Mutating a helical minibinder against NrdR

The target is the transcriptional repressor NrdR: MKCPYCSSPDSRVINSRPSDDGASIRRRRECLTCTRRFTTYERAQLEPLMVVKRSGVREAFNPDKLLRGLALASEKRPVEEAALRTFAYSFEDEVQGGEIPTEEIGRRAMTFLRPLDDVAYIRFASVYRDFDSLERFIEEIRGLKGHEDEAPKSDPA

The starting binder has 64 residues: MSERLLMYQKAYEEVFRELKETGDSSEEARRLREEYERFKENGDYDEDKLIKAILKIVRYLQSN

The predicted pose of the binder on its target:
Amino acid sequence: MKCPYCSSPDSRVINSRPSDDGASIRRRRECLTCTRRFTTYERAQLEPLMVVKRSGVREAFNPDKLLRGLALASEKRPVEEAALRTFAYSFEDEVQGGEIPTEEIGRRAMTFLRPLDDVAYIRFASVYRDFDSLERFIEEIRGLKGHEDEAPKSDPA
Amino acid sequence: MSERLLMYQKAYEEVFRELKETGDSSEEARRLREEYERFKENGDYDEDKLIKAILKIVRYLQSN
């Protein structure tokens, strides 16, 4: 660890303890060259959430892309923009495992929209699901209160 | 957008056909038929209006 005062690489750890939230380790160090003391923090570096496309291609989750798709579906609807933003930006914190299929993102977004506005839900589902028949689209509408989601043909807008 | 709008239009026609097949003479069925006729007359298609119209017919058919 390079000393911030004299640039010496030689220091020793005097004390270590978890930070208040337990997410990092606070270490006190003493430089072996200049004897000054300084504090360092050790934190885990999180990998981004990876989205797995139907093709098998992986890309980093983009909360702005999800937010844009939700906003388009909710245009002129009584849906709070703040709620859309909160959902899109908190999404990574709620997902475990580091990878998620594209269809799971869409399913969670539709579950989020369903109690908020029927029209916004249907608009999002029609873009996201890219229904291959009128019957599937009508069945989705019929099953709003409990129908299982279909796998999407395209990513969320 | 025209492809999705066409799907909504075709879905509206399909659920309206189902409504007609019921033969219902209720006040609500009459209002739904009038709404469809206005849609066909005007030709001014809005995604929100189409989706709401489809929902109204589907919910009516499910409750009757």
């Amino acid at each position: 660890m390079k000393c911030p005062y004299c640039s010496s690489p030689d220091s020793r750890v005097i004390n270590s303890r978890p930070s208040d939230d337990g997410a990092s380790i606070r270490r006190r160090r003493e430089c072996l060259t200049c004897t000054r003391r300084f504090t360092t923090y050790e934190r885990a570096q999180l990998e981004p959430l990876m989205v797995v496309k139907r093709s098998g291609v992986r890309e980093a989750f983009n909360p702005d892309k999800l937010l844009r798709g939700l906003a388009l579906a909710s245009e002129k609807r009584p849906v709070e923009e703040a709620a859309l933003r909160t959902f899109a930006y908190s999404f990574e914190d709620e997902v475990q495992g580091g990878e998620i299929p594209t269809e799971e993102i869409g399913r969670r977004a539709m579950t989020f929209l369903r109690p908020l506005d029927d029209v916004a839900y249907i608009r999002f589902a029609s873009v996201y699901r890219d229904f291959d028949s009128l019957e599937r689209f009508i069945e989705e509408i019929r099953g709003l209160k409990g129908h299982e989601d279909e796998a999407p043909k395209s990513d969320p807008a | 957008m025209s492809e999705r709008l066409l799907m909504y239009q075709k879905a509206y026609e399909e659920v309206f056909r189902e409504l007609k097949e019921t033969g219902d003479s209720s006040e609500e069925a009459r209002r739904l038929r009038e709404e469809y006729e206005r849609f066909k007359e005007n030709g001014d298609y809005d995604e929100d209006k189409l989706i709401k119209a489809i929902l109204k017919i589907v919910r009516y058919l499910q409750s009757n």

The site is a helical surface where the target's hydrophobic V119, I122, L134, F137, I138 and I141 lie among charged D118, R123 and R142, beside a loop carrying E75, K76 and R77. The binder meets it with helices 1 and 3. Below, residues numbered up to 64 are the binder's, and all higher numbers are the target's.

All structures and effects here are computed, and none has been confirmed by experiment. Each mutant is made from the best design so far, the incumbent, and compared with it.

The E14K/E18K change seems to hurt predicted binding. On helix 1, E14 rests against the target's I138 and E18 forms a salt bridge with R142. The mutant cannot be placed reliably, but a lysine at 18 would presumably turn that attraction into repulsion. The starting design stays.

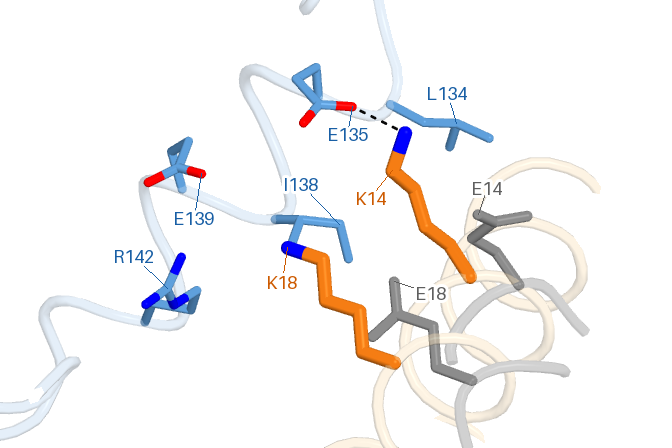
E14K/E18K, with old side chains in gray, new ones in orange, and target residues L134, E135, I138, E139 and R142 in blue. The close-ups each come from a single predicted structure, whose polar contacts are dashed; the text follows the consensus of the predictions, so the two can differ.

Binding with E18D/Q62D is predicted to worsen. Both original residues hold the target's R142, E18 by its charge and Q62, on helix 3, by a hydrogen bond to the backbone. The shorter aspartates may reach it less well, though there is no dependable structure to check.

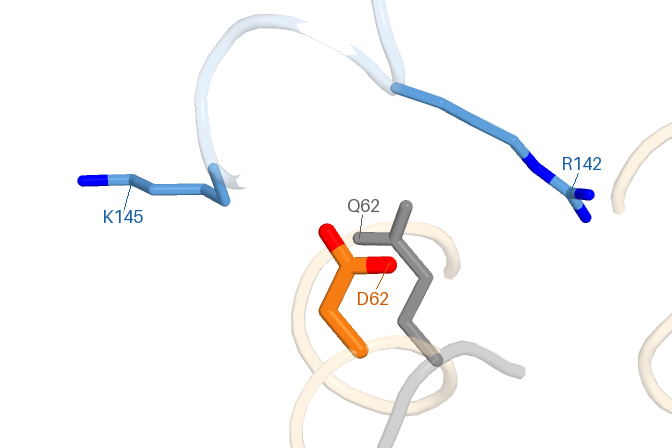
Q62D with target residues R142 and K145.

If the binder undergoes M7V/E14Y, the complex is expected to form less readily. M7 lies against the target's F137 and E14 against I138, and where their replacements sit is uncertain. Valine is shorter than methionine and less suited to a helix, but the bulky tyrosine could equally be responsible.

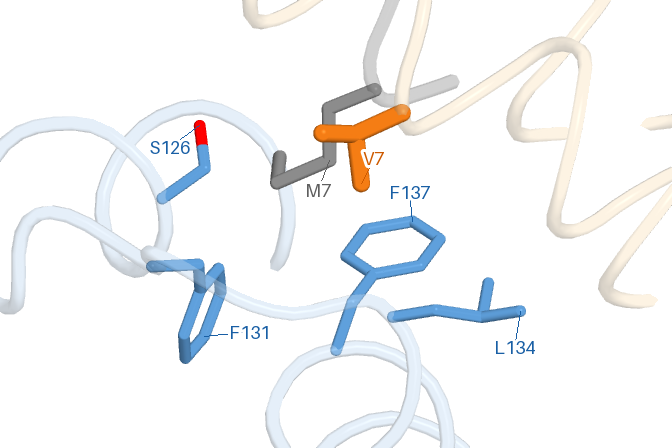
M7V with target residues S126, F131, L134 and F137.

The R4E/L55Q change seems to hurt badly in the prediction, leaving no trustworthy pose. In the incumbent, R4 touches the target's S126 and V127, while L55 covers I122 and I141. A polar glutamine is probably a poor partner for those isoleucines, although the charge reversal at 4 may contribute.

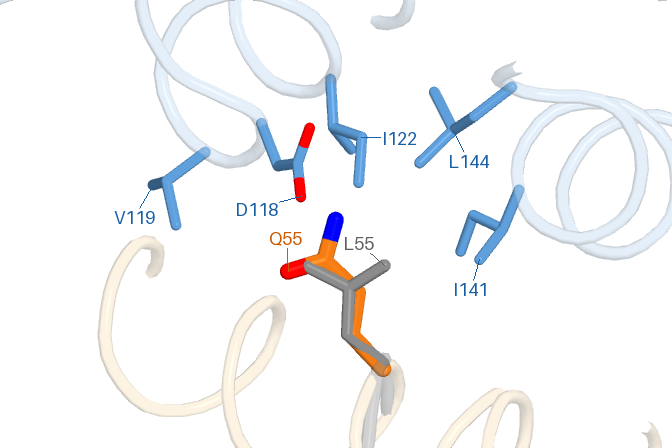
L55Q laid onto the earlier design's pose, with target residues D118, V119, I122, I141 and L144.

Modelled binding with E18D/E47L worsens sharply. The original glutamates pair with target arginines, E18 with R142 and E47, on helix 3, with R123. The new contacts are unresolved, but shortening one acid and removing the other could loosen both helices at once.

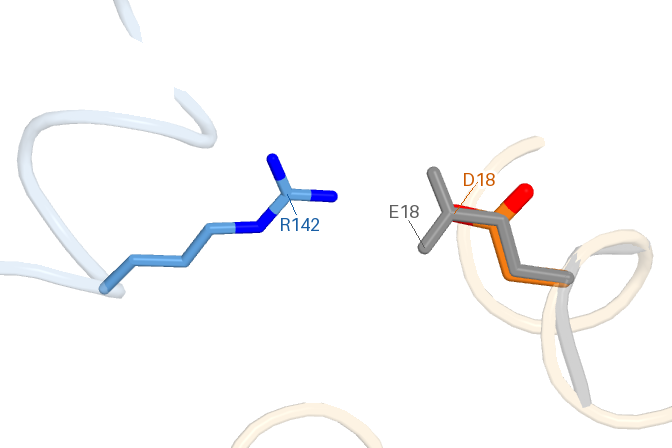
E18D laid onto the earlier design's pose, with target residue R142.

If the binder undergoes K10I/V58E, the complex is predicted to form far less readily. K10 leans on the target's L134, and V58 fits against I141 and R142. No clear arrangement emerges for the mutant. Glutamate might look attractive beside R142, but burying its charge against I141 may cost more than the pairing returns.

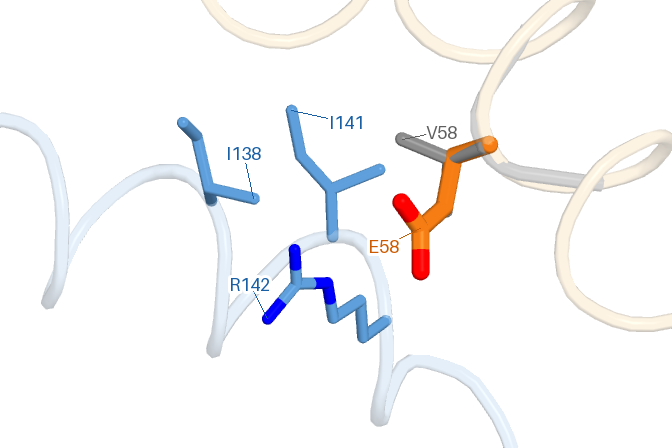
V58E laid onto the earlier design's pose, with target residues I138, I141 and R142.

The E47D/K52E change seems to help predicted binding. On helix 3, K52 holds a positive charge near the target's R77, whereas E52 forms a salt bridge with it and still touches V119. D47 keeps the bridge to R123. Nearby, the binder's D46 gains a bridge to K76 as D48 loses its own to R77. Replacing repulsion with attraction is the likeliest benefit, though neither mutation is tested alone. This mutant becomes the incumbent.

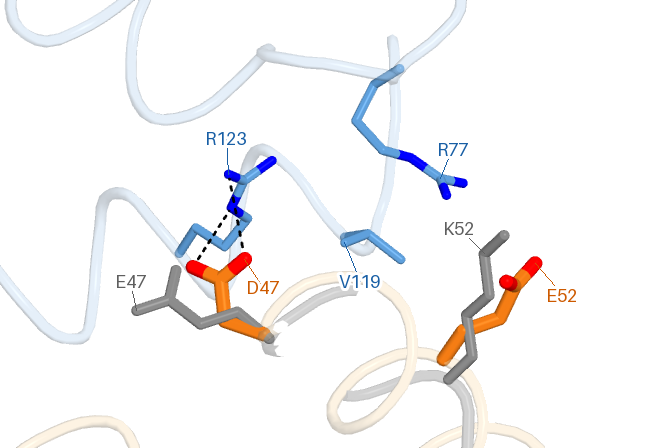
E47D/K52E with target residues R77, V119 and R123.

Computed binding with D48E/E52P worsens. E48 touches the target's K76 just as D48 does. P52 stays against V119 but cannot pair with R77, and the bridge from D46 to K76 also disappears. Proline within a helix may strain the backbone too, and the mutant is set aside.

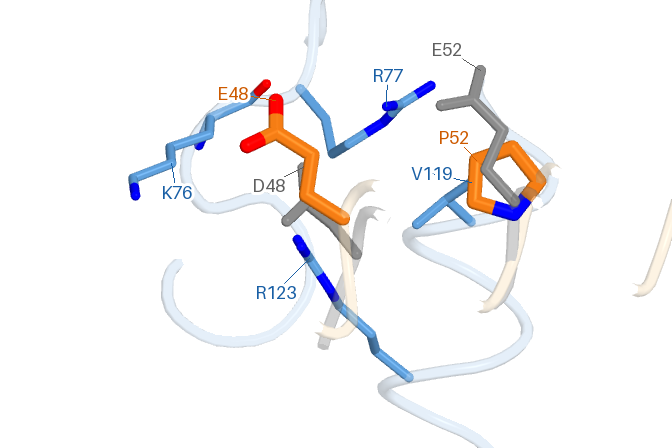
D48E/E52P with target residues K76, R77, V119 and R123.

If the binder undergoes A11E/E18D, the complex is expected to form much less readily. The small A11 tucks against the target's F137 and I138, where a larger, charged side chain probably fits poorly. Shortening E18 may also disturb its bridge to R142, but the mutant's placement is too uncertain to tell.

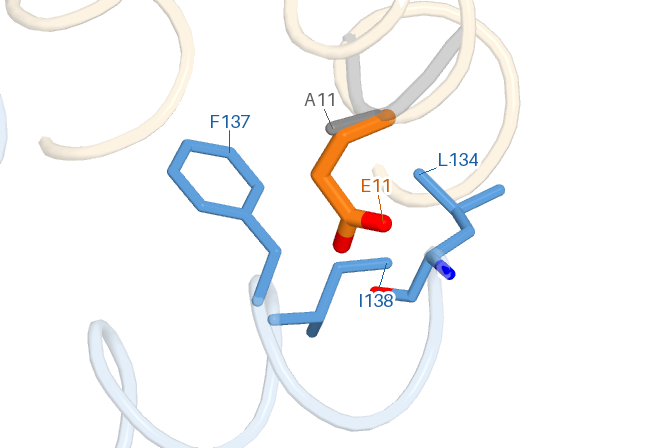
A11E laid onto the earlier design's pose, with target residues L134, F137 and I138.

The M7F change seems to help in the model. Methionine touches only the target's F137, while phenylalanine also reaches S133 and L134. A11 loses its contact with I138, but the broad ring apparently more than compensates by covering more of this largely hydrophobic patch. Here the gain belongs to a single mutation, and F7 is carried forward.

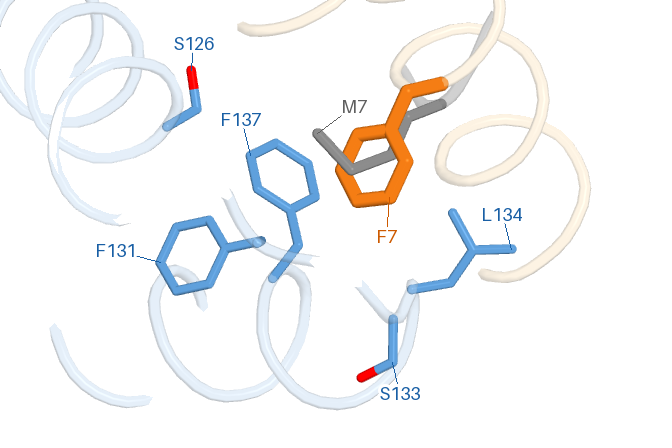
M7F with target residues S126, F131, S133, L134 and F137.

Binding with E52K/Q62N is predicted to worsen greatly. K52 touches the target's V119 but replaces the bridge to R77 with the original like-charge encounter. N62 keeps the hydrogen bond to the R142 backbone yet no longer reaches K145, and the binder's D48 loses touch with K76 and R123. This supports an acid at 52, though both mutations may share the cost.

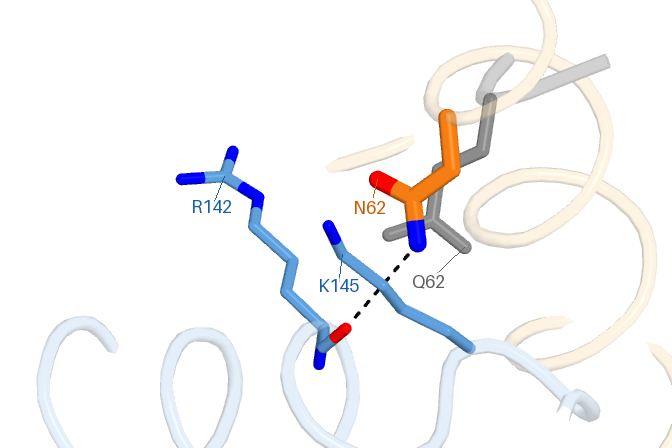
Q62N with target residues R142 and K145.

If the binder undergoes D48N/L55I, the complex is predicted to form more readily. D48 simply rests against the target's K76 and R123, whereas N48 hydrogen bonds to R123 and the E75 backbone and touches V119. An amide can donate a hydrogen bond as well as accept one, which may suit this spot. I55 keeps D118 and I141 while trading I122 for L144. Elsewhere, E52 regains contact with V119 and D46 loses its bridge to K76. Both mutations join the incumbent.

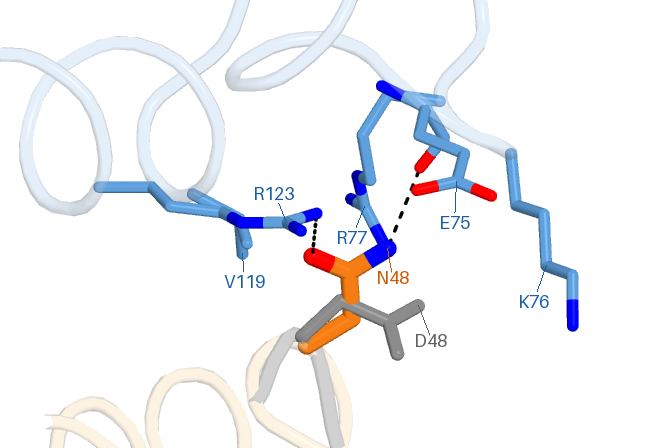
D48N with target residues E75, K76, R77, V119 and R123.

The E18D/N48K change seems to hurt modelled binding severely. D18 still bridges to the target's R142, so suspicion falls mainly on K48. It gives up asparagine's hydrogen bonds and lies against K76 and R123, with its positive charge close to the arginine's. The binder's I55 also loses L144.

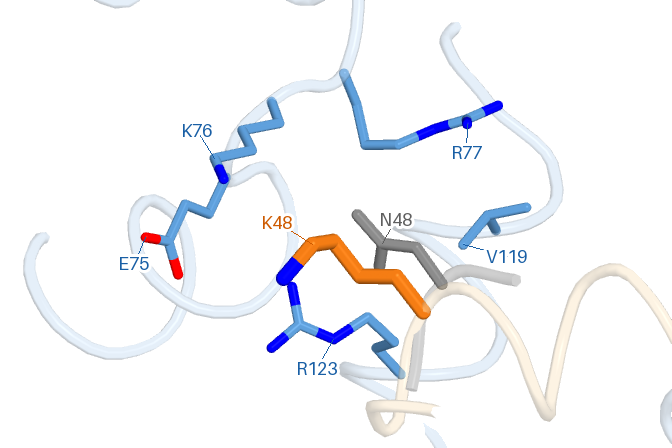
N48K with target residues E75, K76, R77, V119 and R123.

Predicted binding with F7Y/D47I worsens. Y7 keeps the target's L134 and F137 but loses S133, and I47 touches R123 without the salt bridge. The added hydroxyl may shift the ring, or the branched isoleucine may fit poorly, and the two effects cannot be separated.

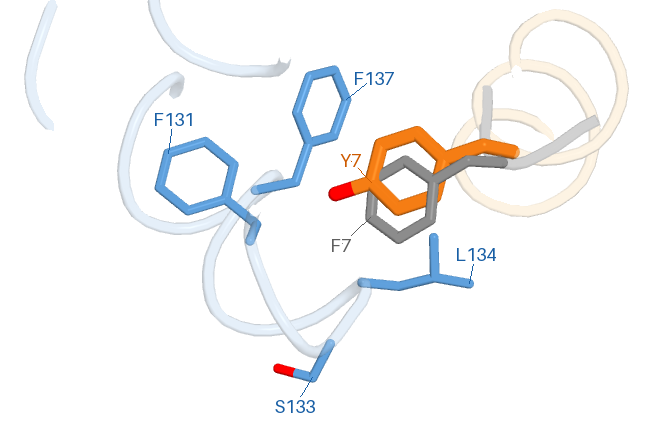
F7Y with target residues F131, S133, L134 and F137.

If the binder undergoes R4L/D47P, the complex is expected to form more readily. Position 4 moves its contact from the target's V127 to S126, and P47 stays against R123 while giving up the salt bridge. These contacts do not explain the gain. One possibility is that 47 lies near the start of helix 3, where proline's rigidity can be useful. Both mutations are kept.

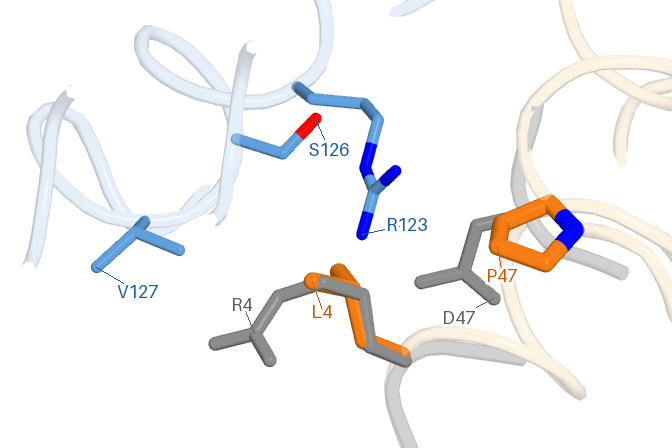
R4L/D47P with target residues R123, S126 and V127.

The N48Y/I51W change seems to hurt computed binding a great deal. In the incumbent, N48 hydrogen bonds to the target's E75 backbone and R123, while I51 nestles among V119, I122 and R123. The mutant has no credible pose, perhaps because two large rings overcrowd this part of the interface.

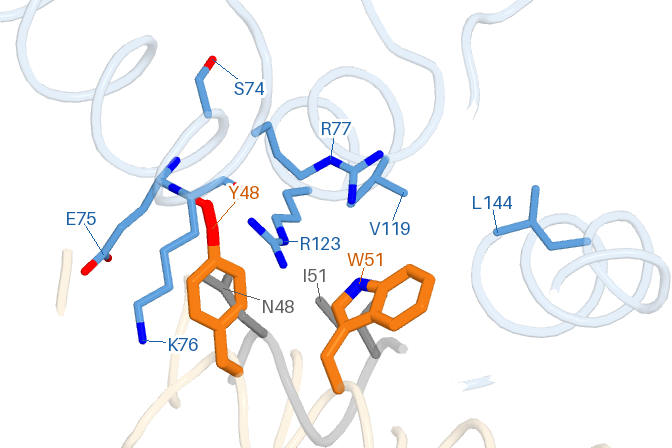
N48Y/I51W with target residues S74, E75, K76, R77, V119, R123 and L144.

The best design overall carries R4L/M7F/E47P/D48N/K52E/L55I. It is predicted to bind far better than the start, with a confidently modelled interface, and its sequence is: MSELLLFYQKAYEEVFRELKETGDSSEEARRLREEYERFKENGDYDPNKLIEAIIKIVRYLQSN

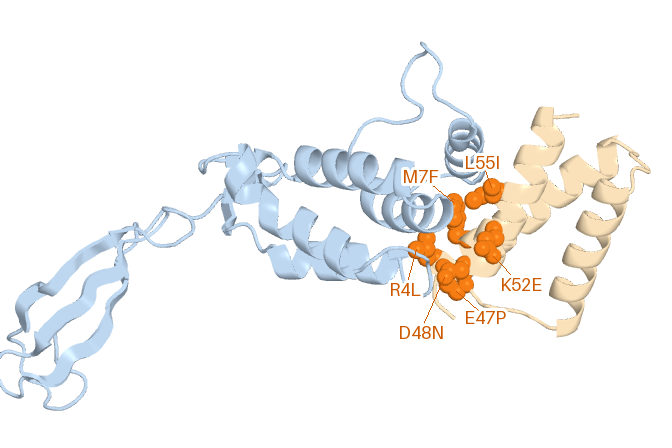
The final complex, with the target in pale blue, the binder in pale orange and side chains that differ from the start as orange spheres.

Against this target, the predictions favor a closely fitted hydrophobic center. On helix 1, that means phenylalanine at 7 over the target's F131, S133, L134 and F137, supported by Y8 at S126 and F137, a small A11, and V15 at I138. On helix 3, aliphatic side chains at 51, 54, 55 and 58 cover the target's V119, I122, I141 and L144.

Around that center, they favor complementary polar groups: glutamates at 18 and 52 for the target's R142 and R77, arginine at 59 for D118, asparagine at 48 for the E75 backbone and R123, and glutamine at 62 for the R142 backbone. Leucine at 4 and proline at 47 are favored as a pair, so a salt bridge at 47 appears dispensable.

The predictions disfavor lysine facing the target's arginines, charged or polar residues at 11, 55 and 58, proline at 52, and large rings at 48 and 51. Each of these warnings comes from paired mutations, so its assignment to any one position remains an inference.